# Reading a nanobody interface on YjbQ

A tryptophan on a helix stands out in this binding site, which is otherwise built mostly from loops rich in charged side chains. The target is the secondary thiamine-phosphate synthase enzyme YjbQ from a Candidatus Bathyarchaeota archaeon, and the binder is a nanobody. Nothing here has been assayed: the structures and all effects on binding are a model's predictions.

Target sequence: MKIYGEYIKVESRKDEDLIDITDLVSKVVDRSGVSDGIVMIYTMHTTTGIVVNESEKGLTKDIVRFLSKLVPEDGEYMHHHFFREDGRMAVNAWAHLRSILVGMHTSLPISKGKIVIGTRQKVFLIDFDGPQTRSIYIQVIGI

Starting nanobody: EVQLVESGGGLVQAGGSLRLSCVASGIEVEYYVLAWYRQPPGNERDWVATIYRRNTFYADSVKGRFTVSRDNAKNTLYLQMNSLEPEDTATYYCWDDRNRIWGQGTLVTVSS

The predicted pose of the binder on its target:
């Protein structure tokens, strides 16, 4: 039983960004030497999420619009009434709540040394509070 | 190399108005959490106002009198100060919350 883990930096280029990380995940699985097992993809940031969906320009826009409608940027949030313990301003509650809706991780099976993923499935890091450099952790467990 | 340069301070009579400017470089003001702080003579630095995306936030002591805004094309943050009181006398600082960078400050003196 092997356990392999790796931090990956990902550049978010705009205020709301879906970044296809599927090839990055595949490369980590290749480096792990695991032939059968599970890969877990985890974002280190509470204003981002991990989504498996279709990579199509219209759908990408629809995903952003949908989440923005559910959790509007200009809503009333108690988070915005407080300073964080380190003195930073708390002004991005919608990004945290959108992260909760999407979730902070996903897992994929590994078979015959490759991730098991459908033809239209891509793994995205979605950033709700960009642009920023973001870190994800990819962990592979198996034989 | 983030830089913030404040201007527009000066001497003003009580009840008067001033507009402060903060020209930014190394960041785009549109995407950053930007704030105004002030330091009265002999006192600690106090938060005044914050702008992020479409939202603005104000300290209770300045609500209704001060307005924070920005011009994305000029990469500039503004603080419009109306109905000034002697207690508003301070050095005013622009602050980038993500990079934790201060400007050099601009002095506002409100006379009785």
């Amino acid at each position: 039983m092997k356990i392999y883990g790796e931090y990956i930096k990902v550049e978010s280029r705009k205020d709301e960004d879906l970044i296809d990380i599927t090839d990055l995940v595949s490369k980590v699985v290749d480096r792990s030497g695991v032939s059968d097992g599970i890969v877990m993809i985890y974002t280190m940031h509470t204003t981002t999420g991990i989504v498996v969906n279709e990579s199509e320009k219209g759908l990408t826009k629809d995903i952003v619009r949908f989440l923005s409608k559910l959790v509007p940027e200009d809503g009333e949030y108690m988070h915005h009434h407080f300073f964080r313990e380190d003195g930073r301003m708390a002004v991005n509650a919608w990004a945290h709540l959108r992260s909760i809706l999407v979730g902070m991780h996903t897992s994929l099976p590994i078979s015959k040394g490759k991730i098991v993923i459908g033809t239209r499935q891509k793994v995205f890091l979605i950033d709700f509070d960009g642009p920023q450099t973001r870190s994800i952790y990819i962990q592979v467990i198996g034989i | 190399e983030v830089q913030l340069v404040e201007s527009g301070g000066g001497l003003v009579q009580a009840g008067g108005s001033l507009r402060l400017s903060c020209v930014a470089s190394g960041i785009e003001v549109e995407y950053y959490v930007l704030a105004w702080y002030r330091q009265p003579p002999g006192n600690e630095r106090d938060w005044v106002a914050t702008i992020y995306r479409r939202n603005t936030f104000y300290a209770d002591s300045v609500k209704g009198r001060f307005t924070v805004s920005r011009d994305n094309a000029k990469n500039t943050l503004y603080l419009q100060m109306n109905s000034l009181e002697p207690e508003d006398t301070a050095t005013y600082y622009c602050w980038d919350d993500r990079n934790r960078i201060w400007g050099q400050g601009t002095l506002v003196t409100v006379s009785s």

Residues are numbered sequentially along each chain, not by an antibody scheme. Each mutant is made from the running best and compared with it. At first, that is the starting nanobody.

## 1. Asn55 in CDR2

Problem: What happens on changing the binder's asparagine 55 to phenylalanine?

Solution: The modelled interface deteriorates sharply. Asn55 hydrogen-bonds to the backbone of target Glu73, whereas the mutant cannot be placed on the target with any confidence. A bulky ring with no hydrogen-bonding group probably suits this polar spot poorly. The starting design stays.

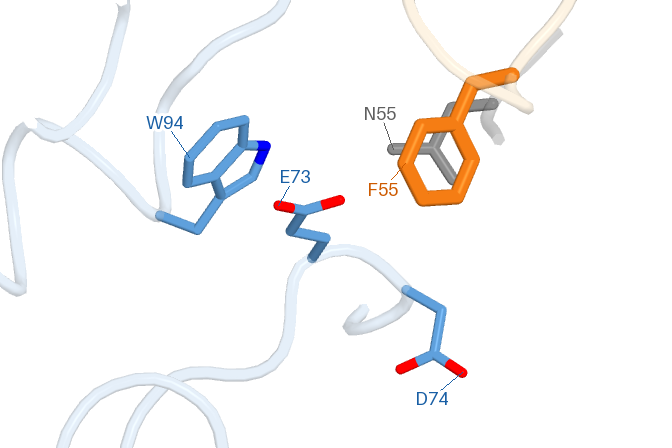
Asparagine 55 to phenylalanine near target Glu73, Asp74 and Trp94, with the old side chain gray, the new one orange and target residues blue. Here and below, any dashes link polar atoms that lie close in one sampled model; the description keeps to bonds found in a majority of the models.

## 2. Tyr31 in CDR1

Problem: What does changing tyrosine 31 to phenylalanine do?

Solution: The modelled interaction holds steady. Both rings rest against the target's Asp15 and Pro131, suggesting that the tyrosine hydroxyl contributes little. The mutation is not kept.

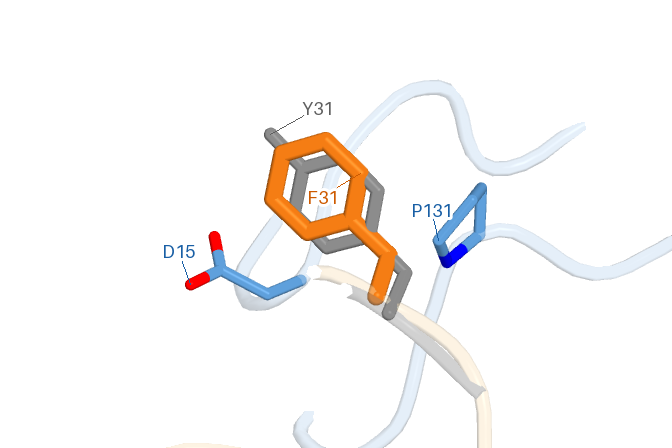
Tyrosine 31 to phenylalanine beside target Asp15 and Pro131.

## 3. Phe57 in CDR2

Problem: How does the binder respond to changing phenylalanine 57 to tyrosine?

Solution: It is predicted to bind about as well as before. The ring still lies against target His80 and Val91, and its new hydroxyl hydrogen-bonds to His80. Meanwhile, binder Val33 loses contact with target Met89. The added bond brings no net benefit, and Phe57 remains.

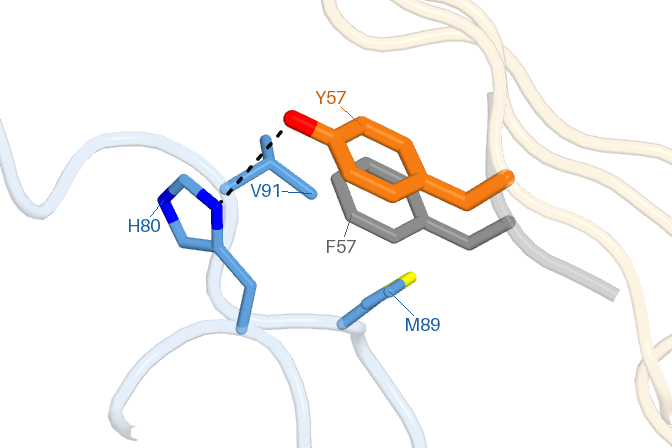
Phenylalanine 57 to tyrosine among target His80, Met89 and Val91.

## 4. Tyr31 in CDR1

Problem: What follows from changing tyrosine 31 to lysine?

Solution: The modelled interface is essentially unchanged. Lysine keeps the contact with target Pro131 but loses the one with Asp15, forming no salt bridge despite their opposite charges. Elsewhere, binder Tyr52 settles against target Asp129, and binder Arg53 loses its hydrogen bond to the target's Phe128 backbone. A ring seems optional at position 31, but Tyr31 stays.

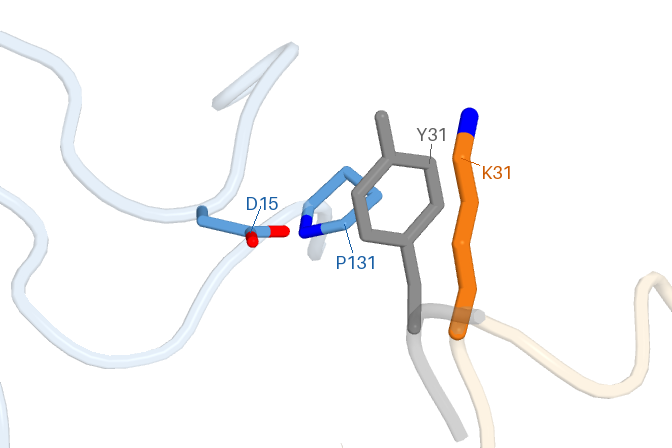
Tyrosine 31 to lysine near target Asp15 and Pro131.

## 5. Glu30 in CDR1

Problem: What is the effect of changing glutamate 30 to arginine?

Solution: The modelled interaction gets stronger. Glu30 has no lasting contact with the target, and Arg30 only grazes its Asp15, so direct contact explains little. The likelier reason is electrostatic: a positive charge replaces a negative one near an acidic part of the site. This mutant becomes the running best.

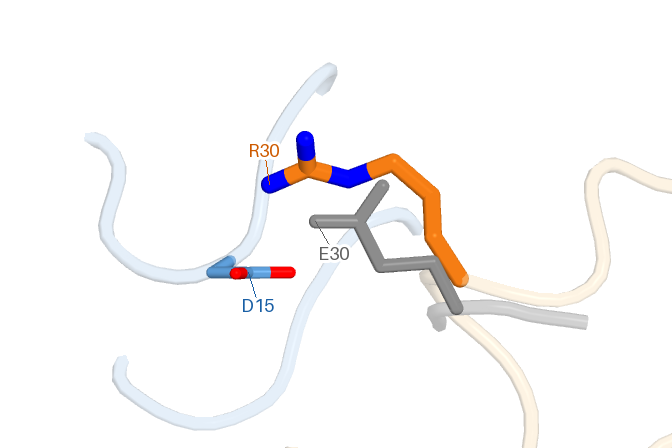
Glutamate 30 to arginine near target Asp15.

## 6. Tyr52 in CDR2

Problem: How does the design fare on changing tyrosine 52 to methionine?

Solution: It is predicted to bind far worse. Tyr52 presses against target Val91, Trp94 and Asp129 and hydrogen-bonds to Asp129. With methionine, no reliable bound arrangement emerges. A flexible hydrophobic chain offers neither a flat ring nor a hydroxyl, and either loss could matter. Tyr52 is retained.

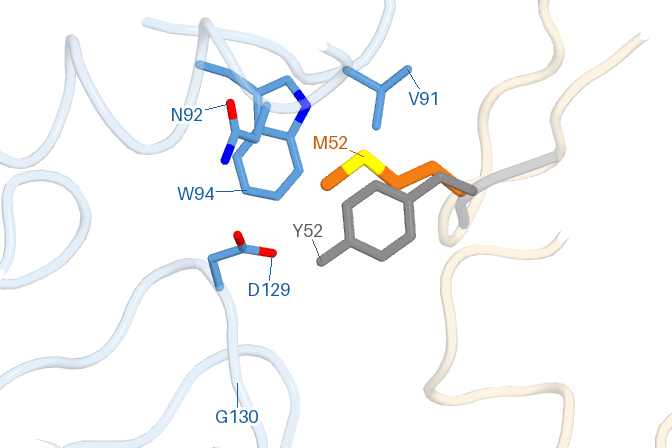
Tyrosine 52 to methionine near target Val91, Trp94 and Asp129.

## 7. Asp97 in CDR3

Problem: What comes of changing aspartate 97 to asparagine?

Solution: The modelled interface neither improves nor deteriorates appreciably. Like aspartate, the neutral amide touches target Arg88 and hydrogen-bonds to the backbone of Met89. However, the packing against Met89 and a hydrogen bond from the binder's backbone to Arg88 disappear. Binder Arg100 also loses its bond to the backbone of target Asp86. The mutation is set aside.

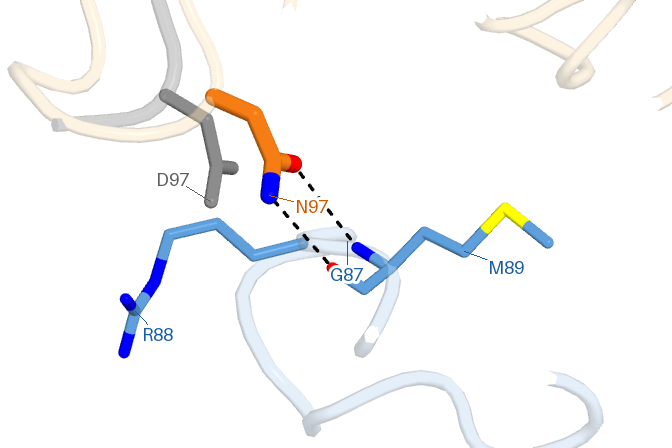
Aspartate 97 to asparagine beside target Gly87, Arg88 and Met89.

## 8. Tyr31 in CDR1

Problem: With Arg30 next door, what does changing tyrosine 31 to phenylalanine do?

Solution: Predicted binding stays level. The ring keeps its contacts with target Asp15 and Pro131. Hydrogen bonds from the binder's Arg54 backbone to target Glu73, and from binder Arg100 to the target's Asp86 backbone, drop out at no evident cost. The running best stands.

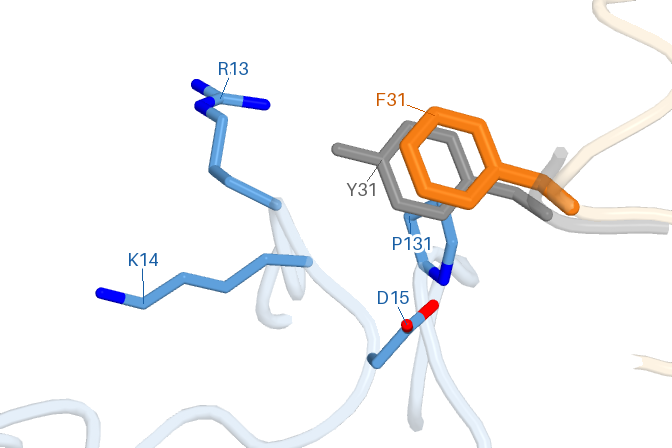
Tyrosine 31 to phenylalanine near target Lys14, Asp15 and Pro131.

## 9. Arg100 in CDR3

Problem: What happens on changing arginine 100 to glutamine?

Solution: The modelled interaction is about as strong as before. Arg100 hydrogen-bonds to the backbone of target Asp86, but also leans on target Arg88, bringing like charges together. Glutamine still touches Arg88 while shedding both the bond and the charge clash, effects that may cancel. Arg100 stays.

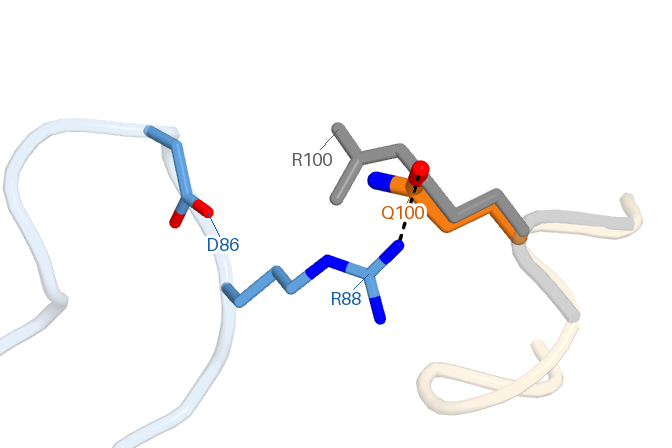
Arginine 100 to glutamine beside target Asp86 and Arg88.

## 10. Arg53 in CDR2

Problem: How does the interface respond to changing arginine 53 to lysine?

Solution: The modelled interface deteriorates. Arg53 forms salt bridges with target Asp15, Glu16 and Glu73, hydrogen-bonds to the backbones of Asp15 and Phe128, and lies against Asp15, Glu73 and Trp94. Lysine still touches Glu73 and Trp94, but bridges to Asp15 and Asp129 and makes neither backbone bond. Binder Arg98 also loses its bond to the target's Pro131 backbone.

Charge alone seems insufficient here: arginine's broad guanidinium group can reach more partners at once than lysine's amine. Arg53 is retained.

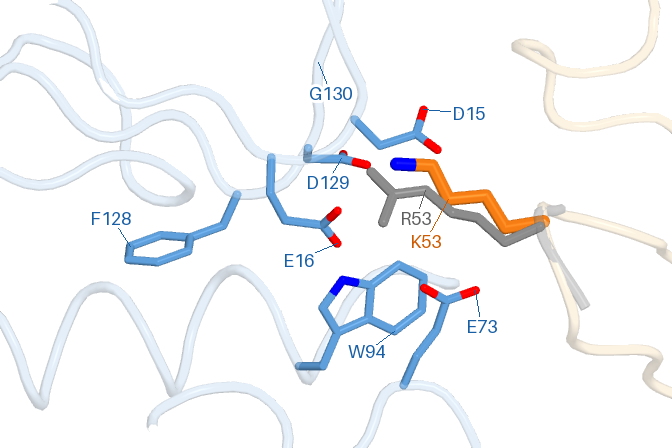
Arginine 53 to lysine among target Asp15, Glu16, Glu73, Trp94, Phe128 and Asp129.

## 11. Val33 in CDR1

Problem: What follows from changing valine 33 to proline?

Solution: The mutant is predicted to bind better. Valine sits against target Val91, which proline only brushes, so local packing does not explain the gain. Binder Arg98, however, picks up a salt bridge with target Asp129. Proline restricts the backbone and may hold the loops in a more favorable arrangement. Pro33 joins Arg30 in the running best.

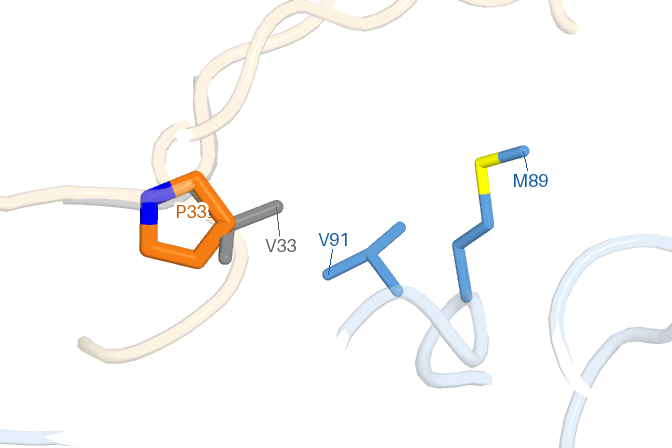
Valine 33 to proline near target Met89 and Val91.

## 12. Tyr31 in CDR1

Problem: With Pro33 in the loop, what does changing tyrosine 31 to phenylalanine do?

Solution: The modelled interface is much the same. Either ring meets target Asp15 and Pro131, so the hydroxyl looks dispensable in this setting too. Tyr31 remains.

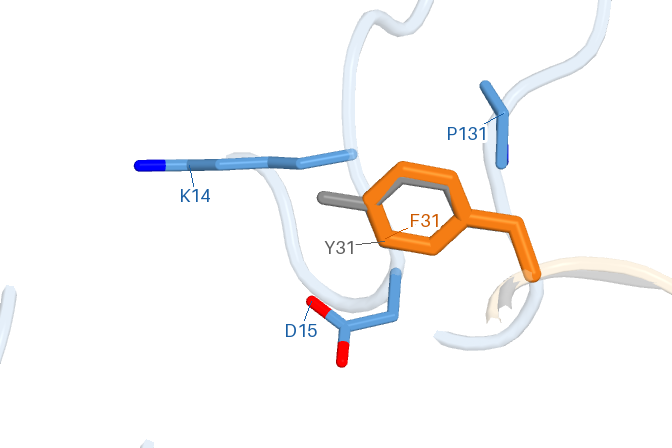
Tyrosine 31 to phenylalanine beside target Lys14, Asp15 and Pro131.

## 13. Asp97 in CDR3

Problem: With Pro33 present, what comes of changing aspartate 97 to asparagine?

Solution: The modelled interface improves. In this background, Asp97 touches only target Arg88. Asparagine keeps that contact, packs against Met89 and hydrogen-bonds to its backbone, plausibly because an amide can donate a hydrogen bond where a carboxylate cannot. Elsewhere, binder Tyr31 reaches target Lys14, binder Pro33 settles onto target Val91, and the framework's Tyr37 bonds to the backbone of target Gly87.

The same mutation made no difference with Val33, when aspartate already engaged Met89, so its value appears to depend on context. Asn97 enters the running best.

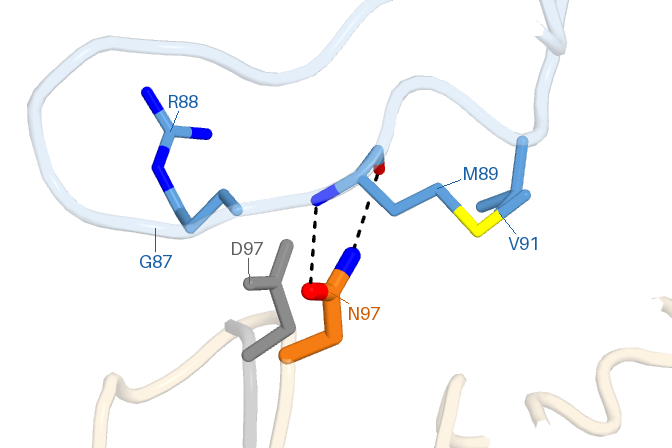
Aspartate 97 to asparagine near target Gly87, Arg88, Met89 and Val91.

## 14. Phe57 in CDR2

Problem: In this new running best, what is the effect of changing phenylalanine 57 to tyrosine?

Solution: The modelled interaction hardly shifts. Both rings cover target Met89 and Val91, while tyrosine trades packing against His80 for a hydrogen bond to it. The shared ring probably does most of the work. Phe57 stays.

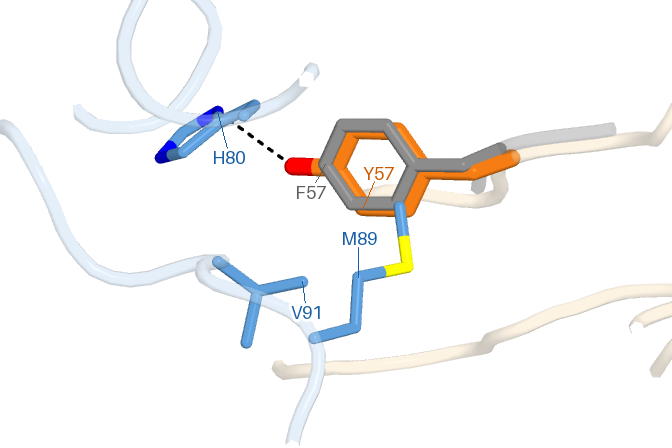
Phenylalanine 57 to tyrosine beside target His80, Met89 and Val91.

## 15. Tyr32 in CDR1

Problem: What happens on changing tyrosine 32 to tryptophan?

Solution: The mutant is predicted to bind about equally well. The larger ring rests on target Pro131, as tyrosine does, and finds no new partner. Binder Pro33 slips away from target Val91. The mutation is not carried forward.

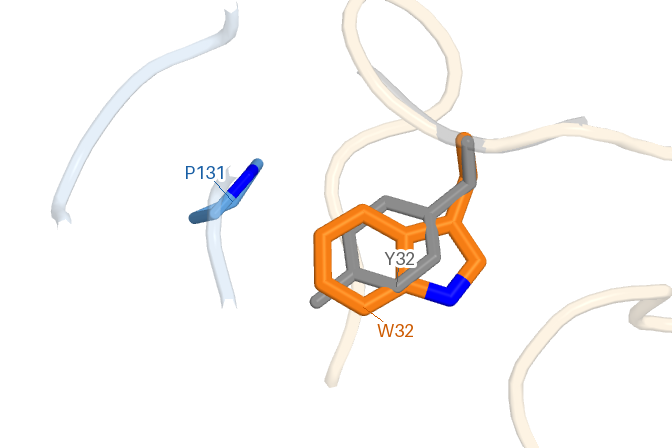
Tyrosine 32 to tryptophan beside target Pro131.

## 16. Tyr52 in CDR2

Problem: How does the design fare on changing tyrosine 52 to tryptophan?

Solution: The modelled interaction gets much weaker. Tryptophan still touches target Val91, but loses tyrosine's contact with Trp94 and its hydrogen bond to Asp129. Taken with the methionine result, this suggests that the spot needs tyrosine's particular shape and hydroxyl, beyond mere hydrophobic bulk. Tyr52 stays.

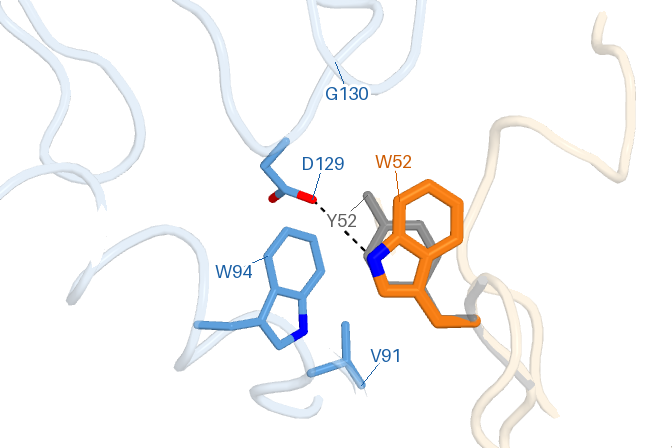
Tyrosine 52 to tryptophan among target Val91, Trp94 and Asp129.

## 17. Tyr32 in CDR1

Problem: What does changing tyrosine 32 to phenylalanine do?

Solution: Predicted binding is effectively unchanged. Phenylalanine lies against target Pro131 just as tyrosine and tryptophan do, so any of these rings seems adequate. The running best stands.

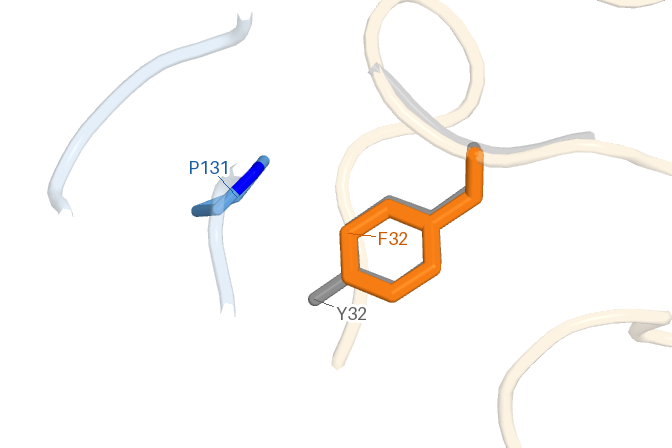
Tyrosine 32 to phenylalanine beside target Pro131.

## What this target wants

The best design overall is mutant 13, which combines glutamate 30 to arginine, valine 33 to proline and aspartate 97 to asparagine. It is predicted to bind far better than the starting nanobody, though confidence in its modelled interface is only moderate.

Final nanobody: EVQLVESGGGLVQAGGSLRLSCVASGIEVRYYPLAWYRQPPGNERDWVATIYRRNTFYADSVKGRFTVSRDNAKNTLYLQMNSLEPEDTATYYCWDNRNRIWGQGTLVTVSS

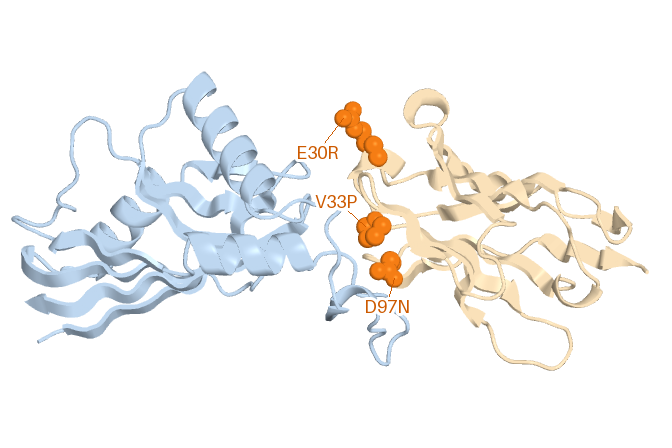
The final complex, with the target pale blue, the binder pale orange and the side chains that differ from the start as orange spheres.

The predictions favor keeping the binder's CDR2 core: tyrosine at 52 to span target Val91, Trp94 and Asp129, arginine at 53 for the acidic cluster of Asp15, Glu16 and Glu73, and a small polar asparagine at 55 for the Glu73 backbone. At 57, either phenylalanine or tyrosine serves the target's His80, Met89 and Val91. Binder Trp47, Thr50 and Arg98 also contact the target, but were never varied.

Around this core, the predictions favor arginine over glutamate at binder position 30, proline at 33 and, alongside that proline, asparagine at 97 to engage target Met89. Positions 31, 32 and 100 tolerate the replacements tried, with no gain. The choices to avoid, as modelled, are methionine or tryptophan at 52, lysine at 53 and phenylalanine at 55.